# Side-chain substitutions in a minibinder against a Prevotella HutD-family protein

The target is a HutD-family protein from Prevotella, possibly a single domain of it.

Target sequence: MEIIRKEAYKTTTWKGGITRQIFISPTDGDLAARRFDLRISSAIIDNTESDFSDFRGFTRYILPLEGEITLFKNDEYIPLSHNSFYQFEGNEKVRSENTQGAIDFNIIVRHGITVELGIFHNTQFTDSRPRLVFALDDCMIDDTSLAKHDTALLTESFQLKGEAVVVE

Starting binder, 82 residues: MSVSYTSPDGLFEIEKLSRNPDTGTISYDVIATKKPKQFSRHRSTVEITPEAMEAFIRRIEELLAEFGLPDIDVEEILRLLE

Computed backbone of the complex, before any changes:
């Protein structure tokens, strides 16, 4: 089990906020060069409007964690929910509006790679599939504390107490 | 063997994953889809007590309302899956 505390994420400060890189595969991947298979991040957004960058050849998923986020695409406003993921193609023209200080959870995955996403509450995992566990609130993984927005990487069986996003 | 419910429109599913008599719990997958691209997948382990089941049912009802599926009797479905 590897624990990544939120203070240890690779952080990029930009004019509109802060982006925390939680995971990138392969480990030497480069977001700007689009040389990666899977990238997971969380942004703290101070701007109230943003355009999404083009990620042709990738699928994207977004989950709001704090505040309110609304997407604008195809002449339609789409309010996002804290209870559901919104999937879109990386080459779609998408804008967002948000409350100041909103926080999101983002996944960008290359076409042909499958990820399974879910929100898990008090779950026993009995196999050894690789999993990323992102705490939505303070959690326990077996006897180890996982604070809100910290991450655990698991390749073994474990018990989750609390609520988290699980990417597998 | 898992036991499941799927709404007639296919937009809402509940699957019973396991029952653990040692802990007195049941694990469920709850999946909701609002086309074209919004989905929710919640996996929960719930104690088999009136209070915990009631709280779980209320969370599902909130999800159904969000997805525009308020006519599903979640309590009856869960009783059939027990």
């Amino acid at each position: 089990m590897e624990i990544i505390r939120k203070e240890a994420y690779k952080t990029t400060t930009w004019k509109g906020g802060i982006t925390r890189q939680i995971f990138i595969s392969p480990t030497d991947g480069d977001l700007a060069a689009r040389r990666f298979d899977l990238r997971i991040s969380s942004a703290i957004i101070d701007n109230t409007e943003s355009d999404f960058s083009d990620f042709r050849g990738f699928t994207r998923y977004i989950l709001p964690l704090e505040g309110e986020i609304t997407l604008f695409k195809n002449d339609e406003y789409i309010p996002l929910s804290h209870n559901s993921f919104y999937q879109f193609e990386g080459n779609e023209k998408v804008r967002s509006e948000n409350t100041q200080g909103a926080i999101d959870f983002n996944i960008i995955v290359r076409h042909g790679i499958t990820v399974e996403l879910g929100i898990f509450h008090n779950t026993q995992f009995t196999d050894s599939r690789p999993r990323l566990v992102f705490a939505l609130d303070d959690c326990m993984i077996d006897d180890t504390s996982l604070a809100k927005h910290d991450t655990a990487l698991l390749t073994e069986s474990f018990q989750l107490k609390g609520e988290a996003v699980v990417v597998e | 063997m898992s036991v499941s419910y799927t709404s007639p429109d296919g937009l809402f599913e509940i699957e019973k994953l396991s029952r653990n008599p040692d802990t007195g719990t049941i694990s469920y997958d709850v999946i909701a889809t609002k086309k074209p691209k919004q989905f929710s997948r919640h996996r929960s382990t719930v104690e088999i007590t009136p209070e915990a089941m009631e709280a779980f049912i209320r969370r599902i009802e909130e999800l159904l309302a969000e997805f525009g599926l308020p006519d599903i009797d979640v309590e009856e479905i869960l009783r059939l899956l027990e």

All structures and binding effects here come from computation rather than experiment.

## The site

The site is mostly β-strand, with a loop from target L80 to S84. The binder's fourth strand and the loop before it lie along this surface. Backbone hydrogen bonds join binder K37 and F39 to target Q87 and F85, and binder R41, R43 and T45 to target I119 and H121. From the binder's first helix, R59 forms a salt bridge with target E163, while E66 and F67 meet the target loop.

Each candidate is made from the best design so far and compared with it.

## S40->M

The first candidate, S40->M, is a better predicted binder. Serine in this strand position hydrogen-bonds to the backbone of target N83 and touches S84. Methionine gives up that bond but packs against both residues.

Binder H42, R59 and L63 also gain contacts with N83, while Q38 and F67 lose theirs with S84. The longer, flexible side chain may help the binder settle around the target loop. M40 is carried forward.

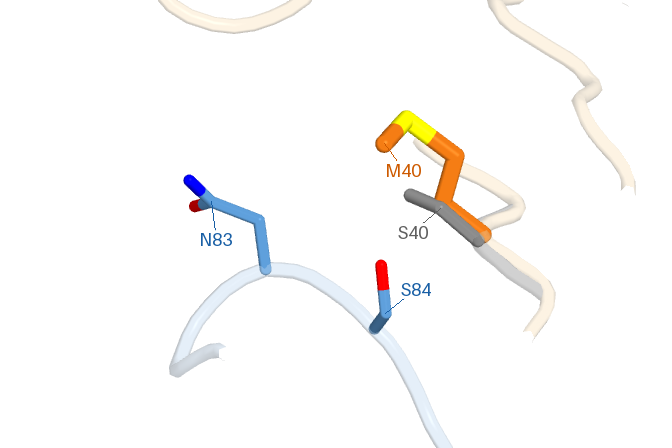
S40->M beside target N83 and S84, with the old side chain gray, the new one orange and target residues blue. In every panel, a dashed line is a polar contact in that particular model; the text goes by what most predictions agree on, which may be fewer bonds.

## R41->Q and E62->R

Together, R41->Q and E62->R are predicted to be harmless, with no clear gain. In the strand, glutamine keeps the backbone bond to target I119 but loses arginine's packing on G118 and F120 and its salt bridge with E168. In the helix, E62 only grazes target N83, and R62 finds no lasting partner.

Binder K34 and Q38 form new hydrogen bonds to the target, perhaps offsetting these losses and others at N83. Neither substitution is kept.

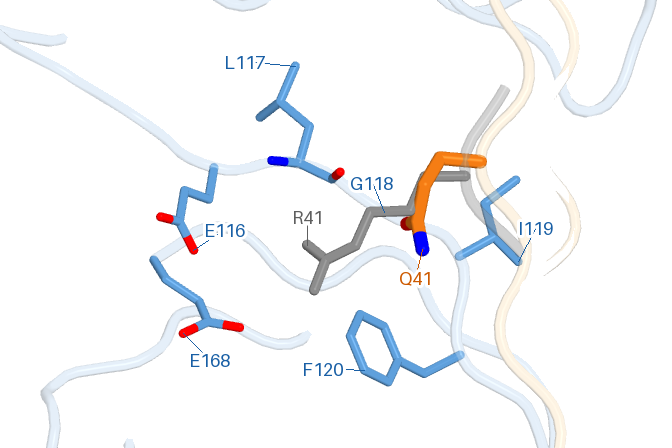
R41->Q with target G118, I119, F120 and E168.

## F39->G

F39->G is predicted to destabilize the complex greatly. The phenylalanine ring projects from the binder strand onto target Y61, F85 and L117, an aromatic and aliphatic cluster. With glycine, the binder cannot be placed reliably. Removing the ring probably leaves this hydrophobic surface uncovered, and glycine also favors strands poorly.

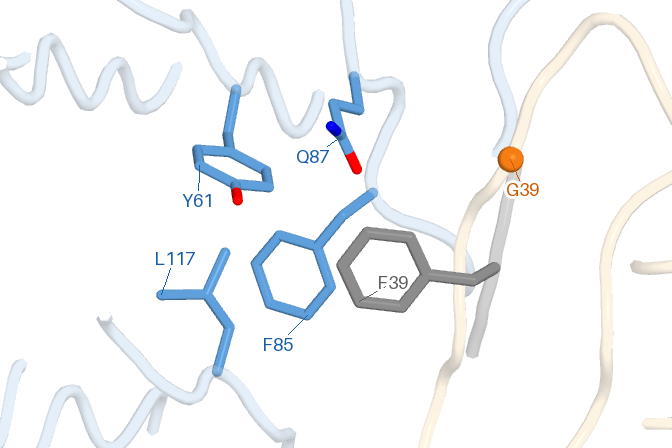
F39->G laid onto the earlier design's pose, with target Y61, F85 and L117.

## F39->L and M40->G

Combining F39->L with M40->G is computed to be highly unfavorable. No dependable binding geometry emerges. Leucine is hydrophobic but lacks the broad ring that covers target Y61, F85 and L117, and glycine removes the side chain lying against N83 and S84. Either could be responsible.

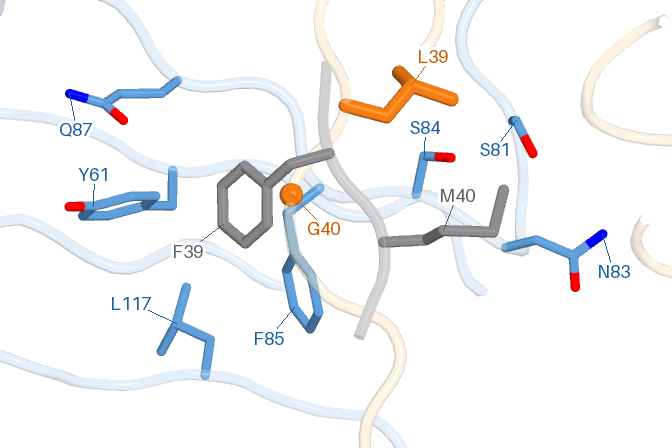
F39->L and M40->G laid onto the earlier design's pose, with target Y61, N83, S84, F85 and L117.

## Q38->N and F39->S

The candidate with Q38->N and F39->S is a far poorer predicted binder, and its position on the target is uncertain. Asparagine shortens a strand side chain that rests on target Y86, while serine puts a small polar group where the ring was. Losing the ring could suffice, given the glycine result, but the two effects are not separated.

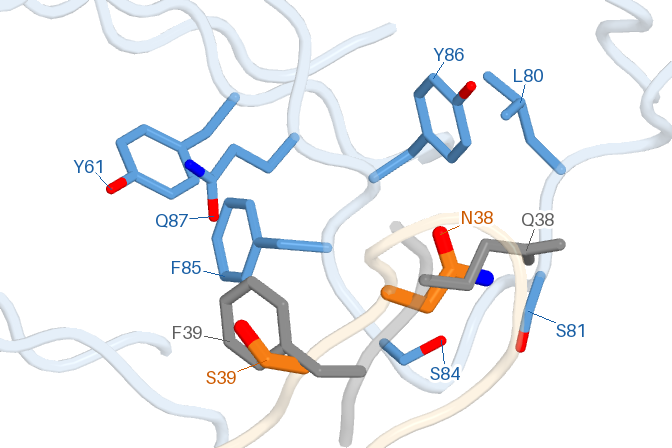
Q38->N and F39->S with target Y61, F85 and Y86.

## P36->I and R43->T

Pairing P36->I with R43->T is predicted to be very harmful. P36, in the loop before the strand, leans on target I78. R43 packs on target F120 while its backbone bonds to I119 and H121. Both replacements are β-branched, which changes the loop's restraint and shortens the reach toward F120. Without a trustworthy model of the complex, neither can be singled out.

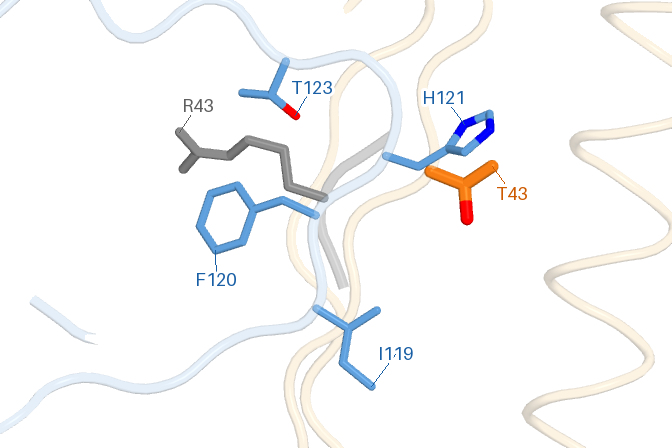
R43->T laid onto the earlier design's pose, with target I119, F120 and H121.

## K37->Q

K37->Q leaves predicted binding essentially unchanged. Lysine in this loop position packs on target Y86 and Q87. Glutamine retains the Y86 contact and the backbone bond to Q87, and its amide adds hydrogen bonds to K73 and Y86. Such bonds may gain little where they replace bonds to water. The best design so far keeps K37.

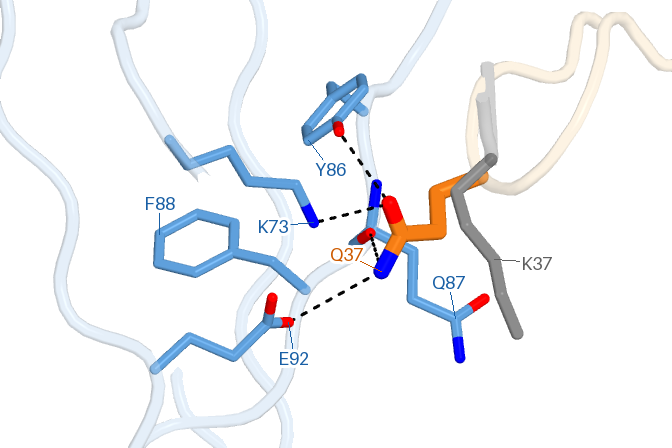
K37->Q with target K73, Y86, Q87 and E92.

## R43->E

On its own, R43->E is computed to be strongly unfavorable, with no reliable bound arrangement. Arginine offers a long aliphatic stem and a flat cationic tip to target F120. Glutamate is shorter and negative, so it probably suits the aromatic ring less well and may unsettle the backbone pairing with I119 and H121.

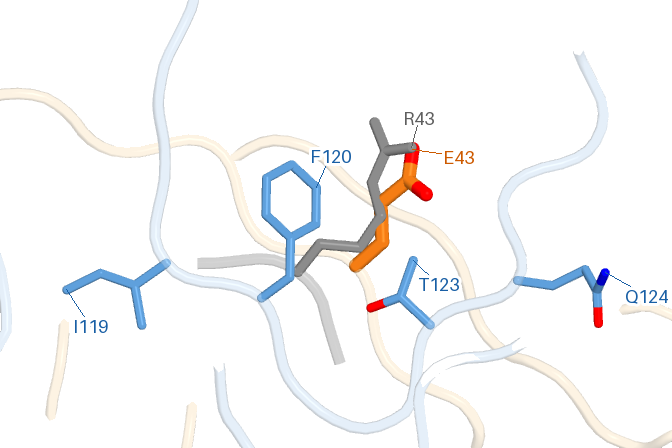
R43->E with target I119, F120 and T123.

## F39->R

With F39->R, the candidate is a much poorer predicted binder. Arginine has bulk, but it brings a charge to the cluster of target Y61, F85 and L117, and the binder's placement becomes unclear. Size alone apparently cannot replace a nonpolar ring.

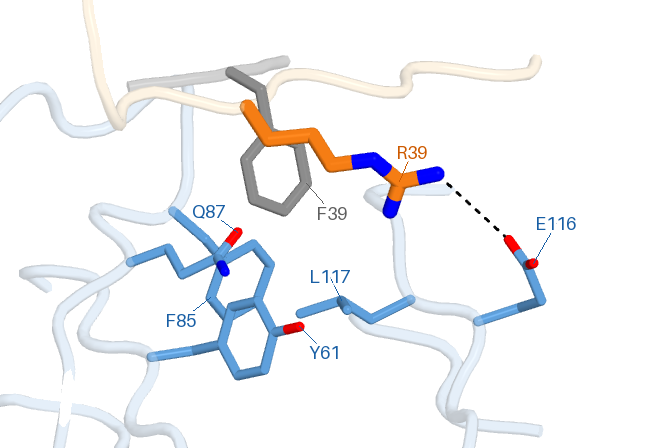
F39->R with target Y61, F85 and L117.

## P36->V

P36->V is predicted to destabilize the complex severely, leaving no well-defined pose. Valine should be able to make a hydrophobic contact like proline's with target I78, so that contact hardly explains the result. Proline's backbone restraint may position the adjoining strand, which would also fit the candidate containing P36->I.

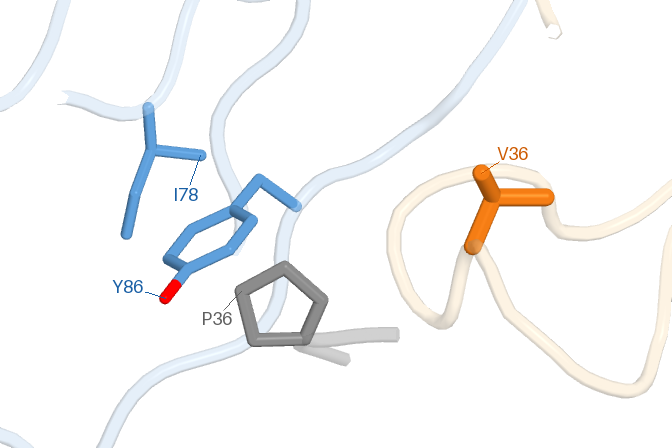
P36->V laid onto the earlier design's pose, with target I78 and Y86.

## K37->Y

The substitution K37->Y is predicted to be harmful. Tyrosine keeps the backbone bond to target Q87 and the packing on Y86, but loses lysine's packing on Q87 and makes none of glutamine's added hydrogen bonds. Farther along, binder S44 gains a bond to target H121 and R41 leaves F120. A slender, flexible side chain may fit this loop position better than a ring.

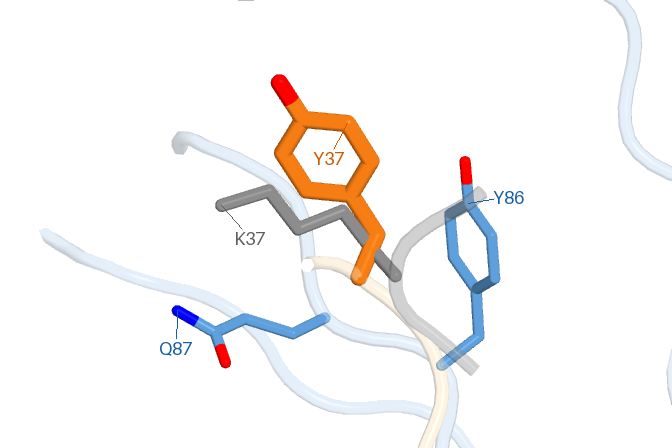
K37->Y with target Y86 and Q87.

## R41->K and R43->E

Applied together, R41->K and R43->E are computed to be very unfavorable. Both arginines touch target F120, and the variant has no convincing docked structure. Lysine preserves the charge that pairs with target E168, but R43->E is already damaging alone, so little is learned about K41 except that it brings no rescue.

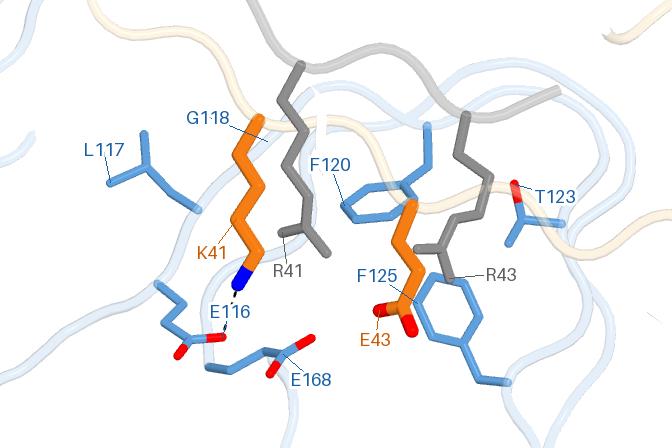
R41->K and R43->E with target G118, F120 and E168.

## F39->S and M40->Q

F39->S with M40->Q gives a far poorer predicted binder. The ring on target Y61, F85 and L117 and the methionine on N83 and S84 both give way to polar groups, and the bound orientation is unresolved. Loss of the ring is again a likely cause, although glutamine's share is unknown.

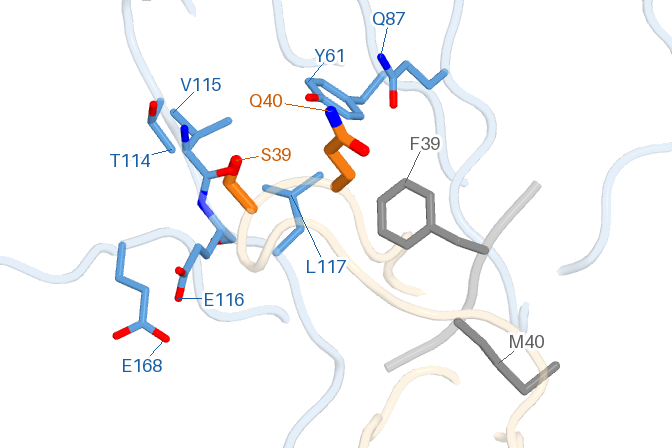
F39->S and M40->Q laid onto the earlier design's pose, with target Y61, Q87 and L117.

## F39->Y

F39->Y is predicted to be very harmful. The backbone bond to target F85 survives, but the ring no longer packs on Y61, F85 or L117. Binder R41 and R59 also lose contacts with target F120 and N83. Tyrosine adds only a hydroxyl, which suggests that this spot is too snug or too nonpolar to accept one.

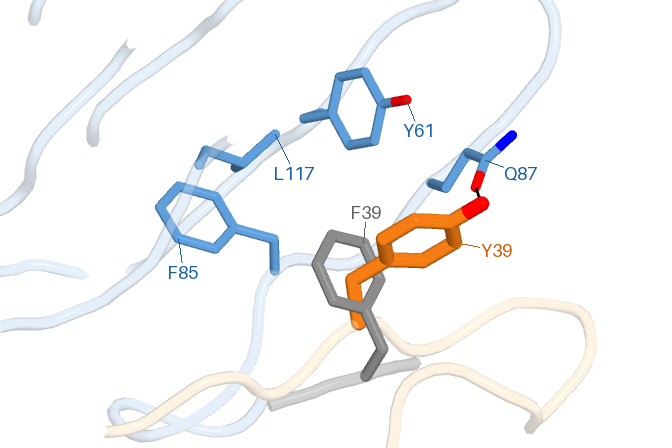
F39->Y with target Y61, F85 and L117.

## H42->Y

H42->Y is predicted to stabilize the complex. Histidine in this strand position packs on target N83 and I119 and hydrogen-bonds to the N83 backbone. Tyrosine leaves N83 and lies against I119 and H121.

Binder S44 now packs on and hydrogen-bonds to H121, and binder K35 gains a salt bridge with target E76. The larger ring may cover the target strand better. Y42 joins M40 in the best design so far.

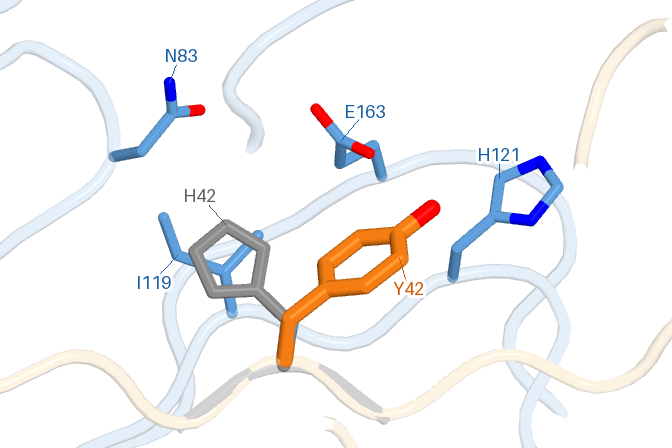
H42->Y with target N83, I119, H121 and E163.

## K37->Q and E66->D

The combination of K37->Q and E66->D is computed to be favorable. In the best design so far, K37 forms a salt bridge with target E92 but sits near the like charge of K73. Glutamine gives up both interactions and hydrogen-bonds to K73 and Y86.

In the helix, E66 hydrogen-bonds to target S81, N83 and S84. The shorter aspartate packs on S81, bonds to it through its own backbone, and hydrogen-bonds to the H82 backbone. Binder F67 regains target S84, while K35 and R59 lose their links to target E76 and N83.

K37->Q makes no clear difference alone, but that comparison lacks Y42, so the gain cannot be assigned to either substitution. Both are kept.

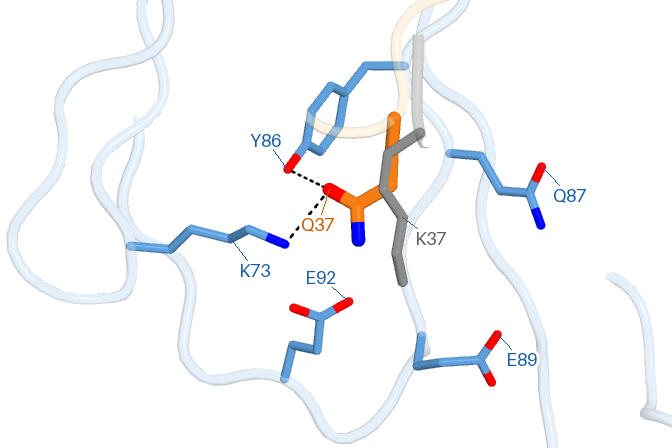
K37->Q with target K73, Y86, Q87 and E92.

## The resulting design

The best design overall carries K37->Q, S40->M, H42->Y and E66->D. It is a far better predicted binder than the start, and its interface is modelled with confidence.

Final sequence: MSVSYTSPDGLFEIEKLSRNPDTGTISYDVIATKKPQQFMRYRSTVEITPEAMEAFIRRIEELLADFGLPDIDVEEILRLLE

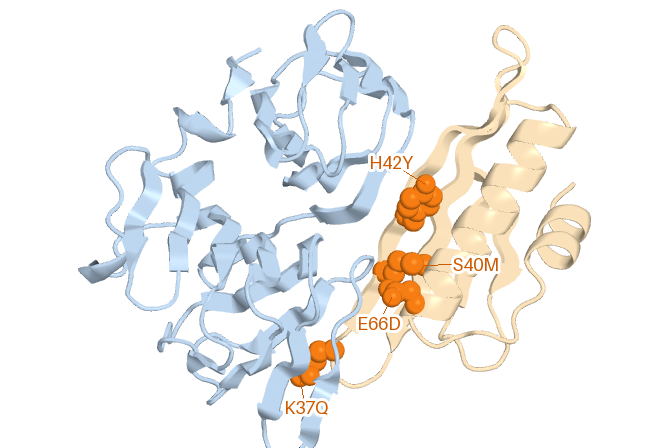
The whole final complex, with the target pale blue, the binder pale orange and side chains that differ from the start as orange spheres.

## What this target wants from a binder

The predictions favor a binder strand whose backbone pairs with target F85, Q87, I119 and H121. Its most demanding side chains appear to be F39, a nonpolar ring on target Y61, F85 and L117; R43, long and positive against F120; and P36, a rigid loop residue beside I78.

Tyrosine is preferred to histidine at binder position 42, and in the final model it packs on target I119 and hydrogen-bonds to E163. Methionine is preferred to serine at 40, although it ends with no steady target contact. Slender, polar Q37 and short, acidic D66 are favored as a pair. The salt bridge from binder R41 to target E168 appears dispensable.

The predictions argue against shrinking F39 or giving it a charge or hydroxyl, and against glutamate at 43, valine at 36 and tyrosine at 37.